# Reshaping a Minibinder for the UPF0102 Protein CLV62_102138

The target is UPF0102 protein CLV62_102138, from Bacteroidota; the sequence used here may be one domain of it. The binder is a minibinder of 91 residues, with four helices. The structures are computed models, and the binding changes reported with them are a model's predictions, not laboratory observations.

Target sequence: MAEHNDLGKRGEDLAEDYLRKNGYRIMERNWGCEKYEIDIIASNSEFIVFVEVKTRTSDHWGNPEEAVSKTKIKRIVQAADFYLKEYDIETPARFDVIAIVINKKTQEIDHIEDAFWSPVN

Starting binder sequence: SRQIREFLKILDKYKKIVMKAKKEAKDLEEEKRFVEEIKEKLFKELDEFAKSASPFIRELIEDMKRKANWFTLLIVIQALIATLSLYLEQQ

Predicted structure:
């Protein structure tokens, strides 16, 4: 039985479950083309939401949360633009982060709505 | 544009402080305590900065305060730094 390192998949499963329970419809998981990848694409009555999932597993809080970088934002925004055009979606876009802590003692989920935006305006 | 750079300097300072505190914390309770103290100091500094800031920056500060708690503070800071940095590159 392999018990190692499916943390990323487990984090994304938890984020999907969280989103469904909070009224979102899941449109895509691990969607990508070429160099683009988006963890979850979801929608509600107001927005199509491009979600980045950040997962950590420490029983002890010694590991700094890793960055949402300029490069990552640029790639997510470019992927979102491609998705919206490919499927002719005119629904307003929102970019969210779901932060998750999983360990043997705890499971915490925090949904940061509108965590960043497209810098083009 | 000058005010955005000043805002970024404050955010960058506190990003480093939060990262160090998270690395040094021994458990969840200690991390929460450290980060709550840092958050309080950051918000005081942002309140002072906001007195002379544009409406655009004031709104960003209020939005950040709504999103940030001890668990999300670093993510919120990093996202804002990255977004504003990209904004400045396109000016």
């Amino acid at each position: 039985m392999a018990e190692h390192n499916d943390l990323g998949k487990r984090g994304e499963d938890l984020a999907e479950d969280y989103l469904r329970k909070n009224g979102y419809r899941i449109m895509e998981r691990n969607w990508g083309c070429e160099k683009y990848e988006i963890d979850i694409i979801a929608s509600n009555s107001e927005f199509i939401v491009f979600v980045e999932v950040k997962t950590r597993t420490s029983d002890h809080w010694g590991n700094p949360e890793e960055a949402v970088s300029k490069t990552k934002i640029k790639r997510i925004v470019q992927a979102a633009d491609f998705y919206l055009k490919e499927y002719d979606i005119e629904t307003p876009a929102r970019f969210d982060v779901i932060a998750i802590v999983i360990n043997k003692k705890t499971q915490e989920i925090d949904h940061i709505e509108d965590a960043f935006w497209s810098p083009v305006n | 544009s000058r005010q955005i750079r000043e805002f970024l300097k404050i955010l960058d300072k506190y990003k480093k402080i939060v990262m160090k505190a998270k690395k040094e914390a021994k458990d969840l309770e200690e991390e929460k305590r450290f980060v709550e103290e840092i958050k309080e100091k950051l918000f005081k500094e942002l309140d002072e900065f906001a007195k002379s800031a544009s409406p655009f920056i004031r709104e960003l500060i209020e939005d950040m305060k709504r999103k940030a708690n001890w668990f999300t503070l670093l993510i919120v800071i990093q996202a804002l730094i990255a977004t504003l940095s990209l904004y400045l590159e396109q000016q």

The target site combines several surfaces. One helix presents K70, I73, K74 and V77. Strands supply the nonpolar V97, A99, V101 and I112, along with the charged K54, R56, E108 and D110. Loops around them add W61, P64, V68, S69, F116, W117 and P119. The site therefore mixes greasy patches with both positive and negative charge.

In the starting model, the binder's helix 4 runs along much of this surface, while helices 1, 2 and 3 reach its edges. Each trial below altered the parent sequence, meaning the best design so far. A replacement was carried forward only if the prediction improved.

## Trial 1: F71A/A82Q

This trial joined two replacements. Binder F71, in the loop before helix 4, lay against target A99, I100, V101 and D110. Binder A82, on helix 4, sat against target S69 and K70.

The pair was predicted to be strongly harmful, and the parent sequence stayed unchanged. The model could not place either new side chain reliably, so there were no new contacts to interpret. Glutamine is longer and more polar than alanine and may have suited A82's position poorly, but this trial alone could not separate the two replacements.

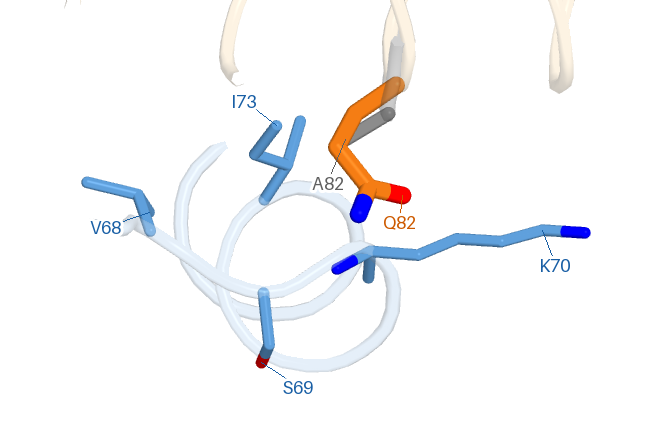
Close-up of A82Q, with the old side chain in gray, the new one in orange and target residues V68, S69, K70 and I73 in blue. The close-ups each come from a single predicted structure, whose polar contacts are dashed; the text goes by what most predictions agree on, which may be fewer bonds.

## Trial 2: K67L

Binder K67, on helix 3, did two jobs: it lay against target I112, and its side chain hydrogen-bonded to the backbone of target D114. Leucine is nonpolar and cannot make a side-chain hydrogen bond.

The replacement was predicted to be very harmful, so K67 was kept. No dependable placement emerged for L67. The likely reason is the lost polar, charged end of lysine, which a greasy side chain could not replace.

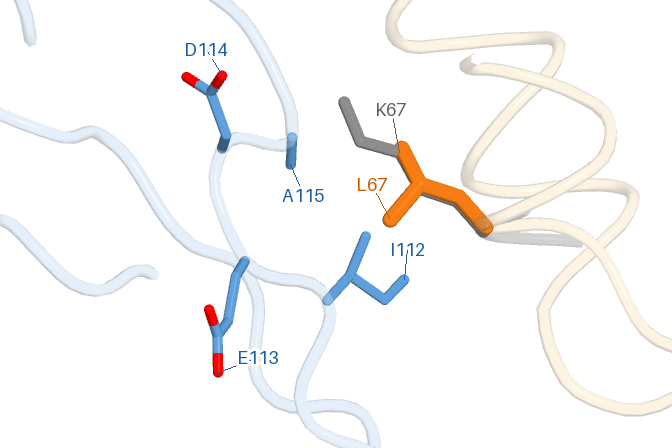
Close-up of K67L, with the variant laid onto the earlier design's pose, near target I112, E113, D114 and A115.

## Trial 3: V76A

Binder V76, on helix 4, touched target I112, one nonpolar side chain against another. Alanine is also nonpolar, but smaller.

V76A was predicted to be harmful, a plain loss rather than a large one, and was not carried forward. A76 had no lasting contact with the target. The shorter side chain probably left I112 less well covered.

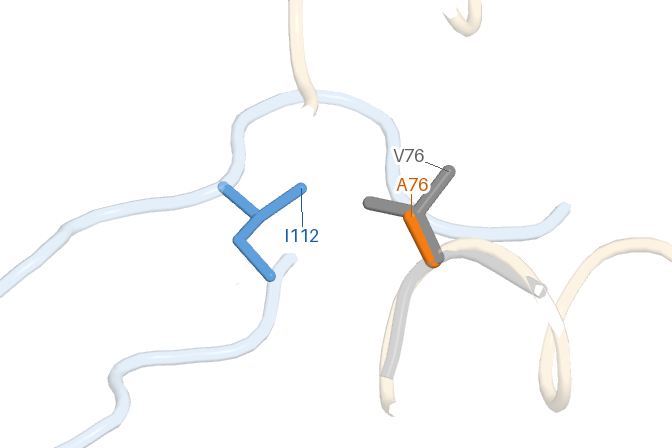
Close-up of V76A beside target I112.

## Trial 4: T83I

Binder T83, on helix 4, sat against target W117. Isoleucine is larger than threonine and lacks its hydroxyl group.

The prediction was strongly harmful, and T83 remained in the parent sequence. I83 turned up against target I73 and F116 instead of W117. Elsewhere, binder D63 and K67 gained contact with W117, while binder L86 lost I73 and P119 and A82 lost S69. The added bulk may have disturbed a closely fitted area, making new greasy contact a poor exchange.

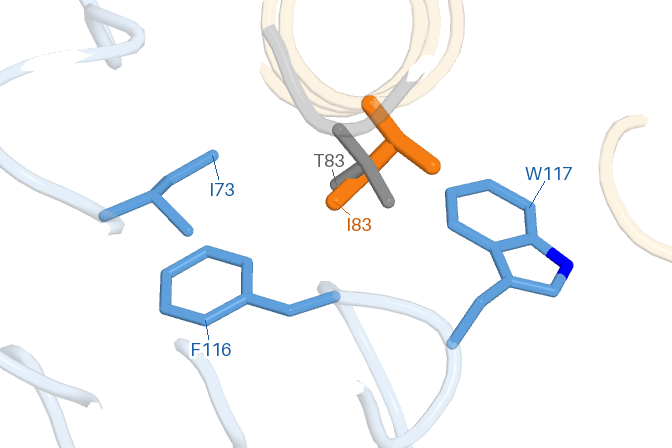
Close-up of T83I with target I73, F116 and W117.

## Trial 5: E31L/T83M

Binder E31, on helix 2, formed a salt bridge with target R56. Binder T83 again started against target W117. Here both were replaced by larger or greasier side chains: leucine at 31 and methionine at 83.

Together they were predicted to be very harmful, and neither was kept. L31 rested on target W61 and no longer paired with R56. M83 touched both F116 and W117, while binder V76 lost I112. Losing the negative charge at 31 is a plausible part of the cost, though the pair does not show how the harm was divided.

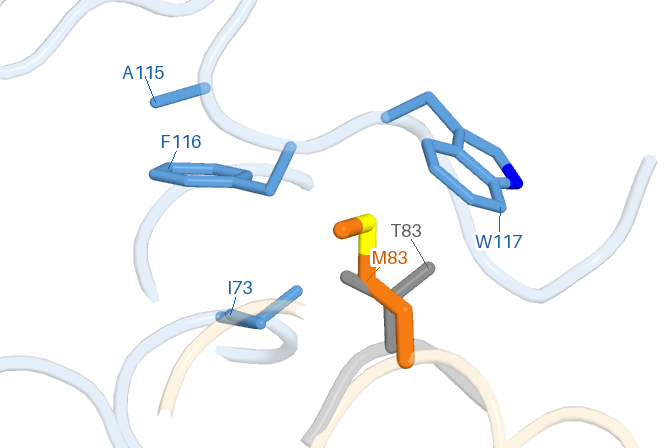
Close-up of T83M with target I73, A115, F116 and W117.

## Trial 6: A82M

This trial returned to binder A82, which sat against target S69 and K70, and replaced it alone. Methionine is long, flexible and nonpolar, unlike the polar glutamine of trial 1.

A large harmful effect was predicted, and alanine stayed. M82 could not be positioned with confidence. Since this side chain is greasy, polarity alone cannot explain the difficulty; size is the more likely problem.

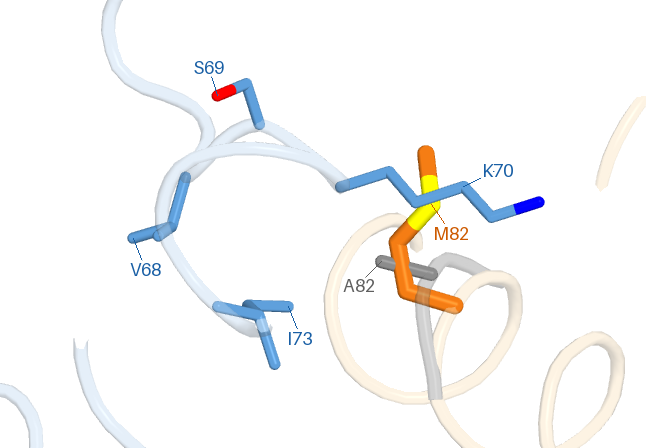
Close-up of A82M with target V68, S69, K70 and I73.

## Trial 7: E31Y

Binder E31 still held its salt bridge with target R56. Tyrosine offered an aromatic ring in a neighborhood that includes target W61, but gave up the negative charge.

On its own, the replacement was predicted to be plainly harmful, so E31 was retained. Y31 did lie against W61, and binder K22 and A25 also gained contact with that tryptophan. These gains apparently did not repay the loss of the charge pair with R56.

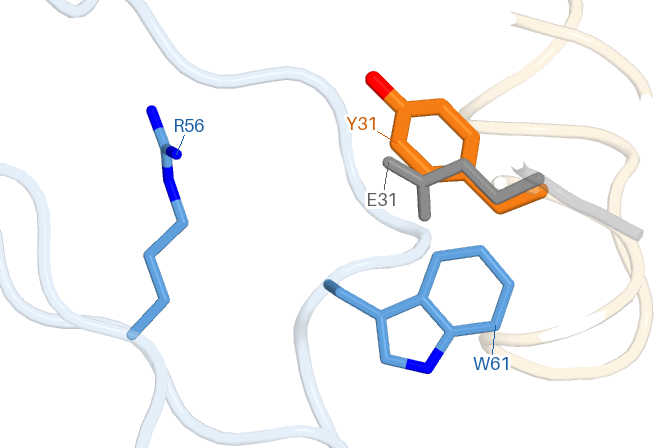
Close-up of E31Y with target R56 and W61.

## Trial 8: F71I/L86Y

Binder F71 touched target A99, I100, V101 and D110. Binder L86, on helix 4, covered target K70, I73, K74 and P119. The trial put isoleucine at 71 and tyrosine at 86.

The combination was predicted to be harmful, to a plain degree, and the parent sequence was unchanged. I71 touched V101 and E108, while Y86 moved to W117 and lost all four of leucine's former partners. Binder V76 and S85 also lost contacts. The reduced cover over the target helix may have contributed, but the two replacements were not separated.

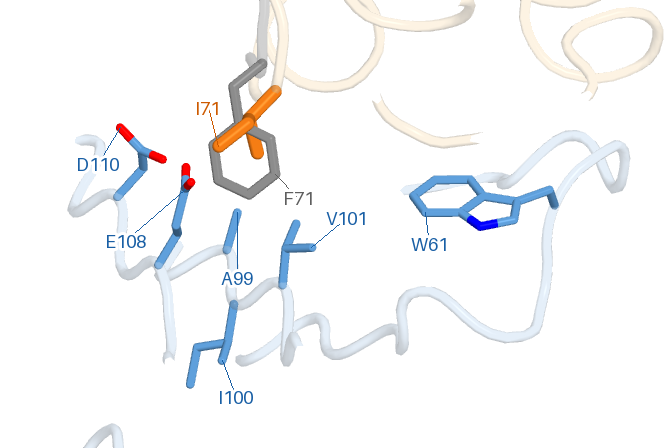
Close-up of F71I with target W61, A99, I100, V101, E108 and D110.

## Trial 9: A79I/A82Y

Two small helix 4 residues were enlarged together. Binder A79 sat against target V68, and binder A82 against S69 and K70. Isoleucine and tyrosine took their places.

This was predicted to be strongly harmful, and both alanines stayed. The new side chains actually touched more: I79 met V68, A115 and F116, and Y82 met V68, S69 and K70. Yet binder V76 lost I112 and S85 lost K70. Excess bulk on this face of the helix is a reasonable explanation, although the share due to each replacement is unknown.

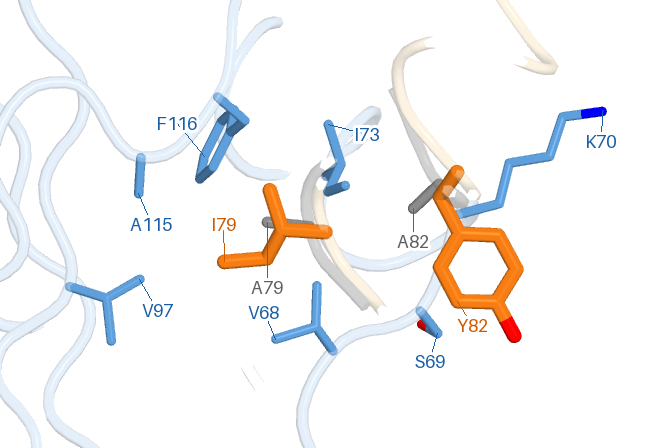
Close-up of A82Y and A79I with target V68, S69, K70, I73, V97, A115 and F116.

## Trial 10: E31H/E89D

Both positions began with a salt bridge: binder E31 with target R56, and binder E89, on helix 4, with target K70. Histidine replaced the first glutamate, and aspartate, which is shorter but still negative, replaced the second.

The pair was predicted to be very harmful and was set aside. D89 kept its salt bridge with K70, whereas H31 contacted W61 and lost the one with R56. Binder M19 gained P64, and K22 gained W61. The missing negative charge at 31 fits the result, but a cost from shortening residue 89 cannot be excluded.

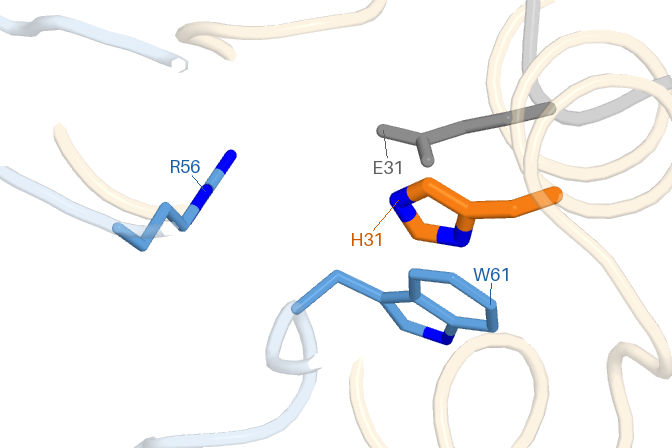
Close-up of E31H with target R56 and W61.

## Trial 11: N69S/I75L

Binder N69, in the loop before helix 4, hydrogen-bonded to target D110. Binder I75, on helix 4, rested against target V97 and I112. Serine preserved a polar group at 69, and leucine preserved a nonpolar side chain of similar size at 75.

Even so, the pair was predicted to be plainly harmful and went no further. S69 kept its hydrogen bond to D110. L75 made only light contact with K54, E65, V68 and A99, having lost V97 and I112. The changed shape at 75 is a likely contributor, but not a proven sole cause.

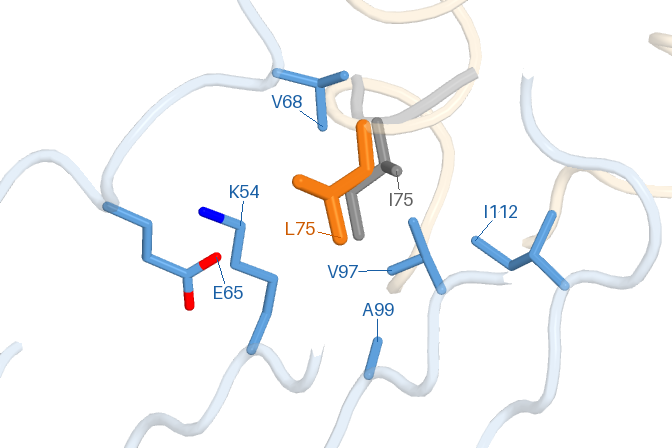
Close-up of I75L with target K54, E65, V68, V97, A99 and I112.

## Trial 12: F71A

Binder F71 was now replaced alone. In the parent sequence it still touched target A99, I100, V101 and D110; alanine would remove the whole aromatic ring.

F71A was predicted to be helpful, a plain improvement, and became part of the parent sequence. A71 made only slight contact with V101 and D110, so the contacts do not explain the gain. The result does clarify trial 1: its harm came from A82Q or from the combination, not from F71A by itself.

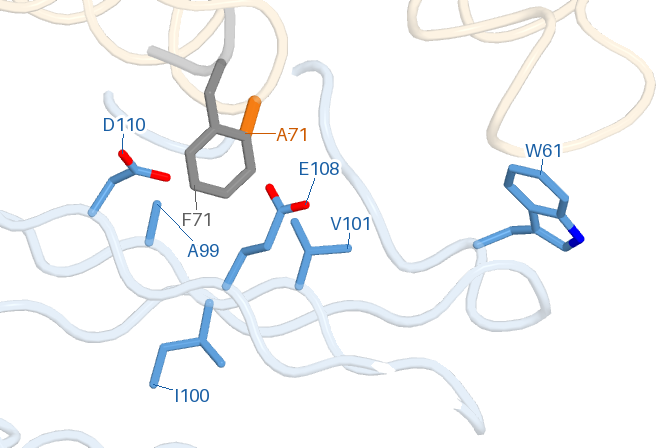
Close-up of F71A with target W61, A99, I100, V101, E108 and D110.

## Trial 13: L86W

With A71 in place, binder L86 was replaced by tryptophan. The leucine lay over target K70, I73, K74 and P119, a mix of nonpolar surface and lysine side chains.

A plain helpful effect was predicted, and W86 was carried forward. It kept all of leucine's partners and added V77. Nearby, binder Q78 gained V68, Y87 gained P119 and E89 gained K70, while A79 lost V68. Tryptophan's larger, mostly nonpolar surface probably covered this patch more fully.

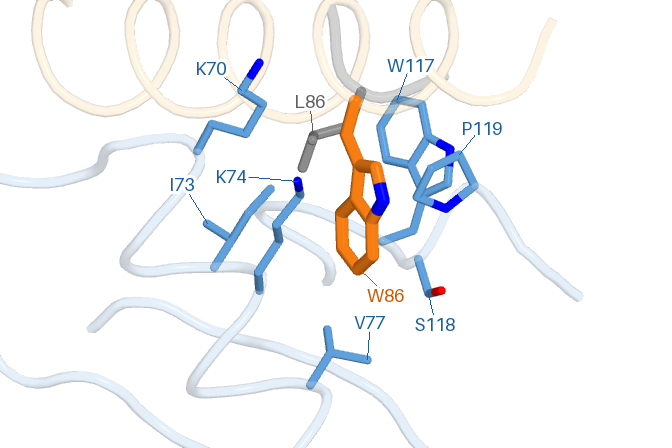
Close-up of L86W with target K70, I73, K74, V77, W117, S118 and P119.

## Trial 14: A82N

In the updated parent sequence, binder A82 touched target S69, K70 and I73. Asparagine is polar like glutamine, but shorter.

The replacement was predicted to be strongly harmful, and A82 was kept. No trustworthy placement was found for N82. Even this moderate increase in size, here with added polarity, seems to have been poorly tolerated.

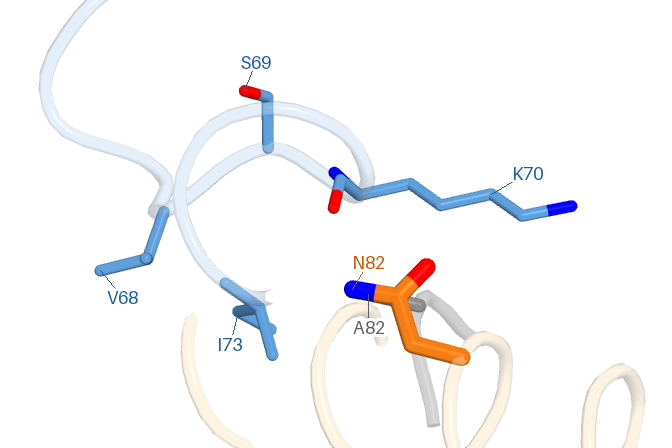
Close-up of A82N with target V68, S69, K70 and I73.

## Trial 15: K22M/L28S

Binder K22, on helix 1, brought a positive charge close to target R56, which is also positive. Binder L28, on helix 2, made only light contact with target R56, S58, V101 and N103. Methionine and serine replaced them.

The pair was predicted to be helpful, again plainly, and both replacements joined the parent sequence. M22 settled against P64, and S28 lightly touched S58 and N103. Binder W70 gained E108, while L80 lost W117. Removing the like charge near R56 is a plausible benefit, but the contribution of L28S was not isolated.

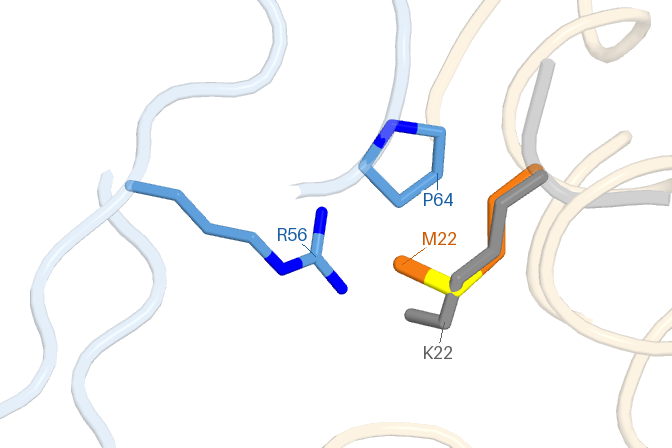
Close-up of K22M with target R56 and P64.

## Trial 16: D27T/K67S

Binder D27, in a loop, had no lasting target contact. Binder K67 still lay against target I112 and hydrogen-bonded through its side chain to the backbone of D114. Threonine and serine were introduced together.

They were predicted to be very harmful, and the parent sequence kept D27 and K67. Neither new side chain could be placed reliably. Serine is polar but much shorter than lysine and uncharged, so it may not have replaced K67's role. The effect of D27T remains unknown.

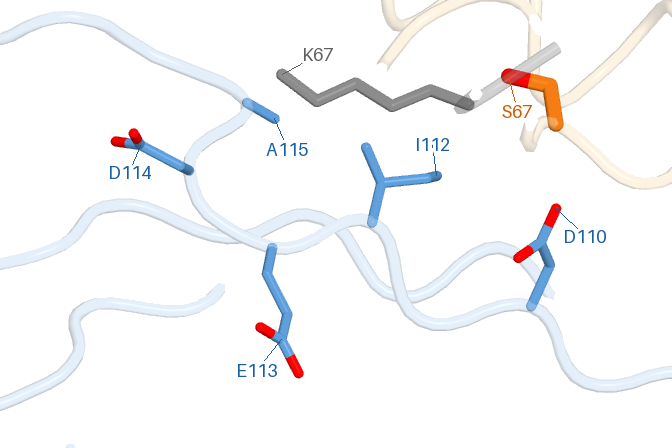
Close-up of K67S with target D110, I112, E113, D114 and A115.

## The final design

The best design was the parent sequence set in trial 15. It carried F71A, L86W, K22M and L28S, and was predicted to bind far better than the starting design.

Final binder sequence: SRQIREFLKILDKYKKIVMKAMKEAKDSEEEKRFVEEIKEKLFKELDEFAKSASPFIRELIEDMKRKANWATLLIVIQALIATLSWYLEQQ

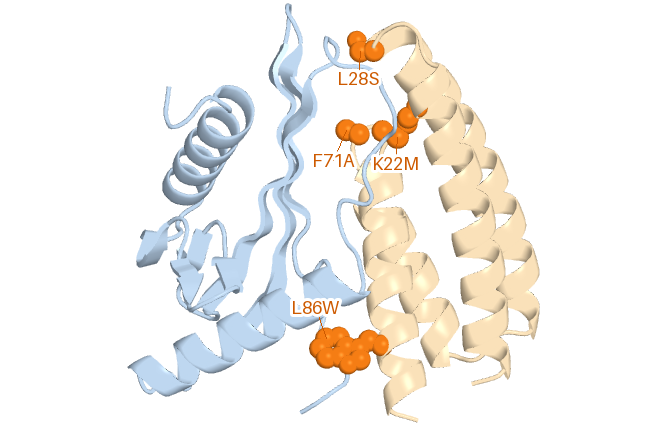
The whole final complex, with the target in pale blue, the binder in pale orange and the side chains that differ from the start as orange spheres.

## What this target wants from a binder

The predictions favor a broad nonpolar side chain at binder position 86, over target K70, I73, K74, V77 and P119. Tryptophan served well there; tyrosine lost that cover, though it was tried only alongside F71I. Close by, position 82 should stay small. Glutamine, methionine, tyrosine and asparagine all accompanied large predicted losses, with methionine and asparagine tested alone. Threonine is favored at 83, beside W117: isoleucine was harmful alone, and methionine was part of a harmful pair.

Charge matters at the edges. Glutamate at 31 is favored for its salt bridge with R56, since tyrosine alone was harmful and leucine and histidine appeared in harmful pairs. Contact with W61 did not make up for that loss. Lysine at 67 is favored for both its reach and its hydrogen bond near D114. At 22, methionine avoids a positive charge near R56, although its benefit was seen only together with L28S.

Around I112, valine at 76 is better supported than alanine, and isoleucine at 75 appears preferable to leucine, with the doubt that N69S was present too. At 71, alanine was favored over phenylalanine despite touching less. More contact, then, is not a sufficient guide: the predictions favor side chains that match the local space and charge without disturbing their neighbors.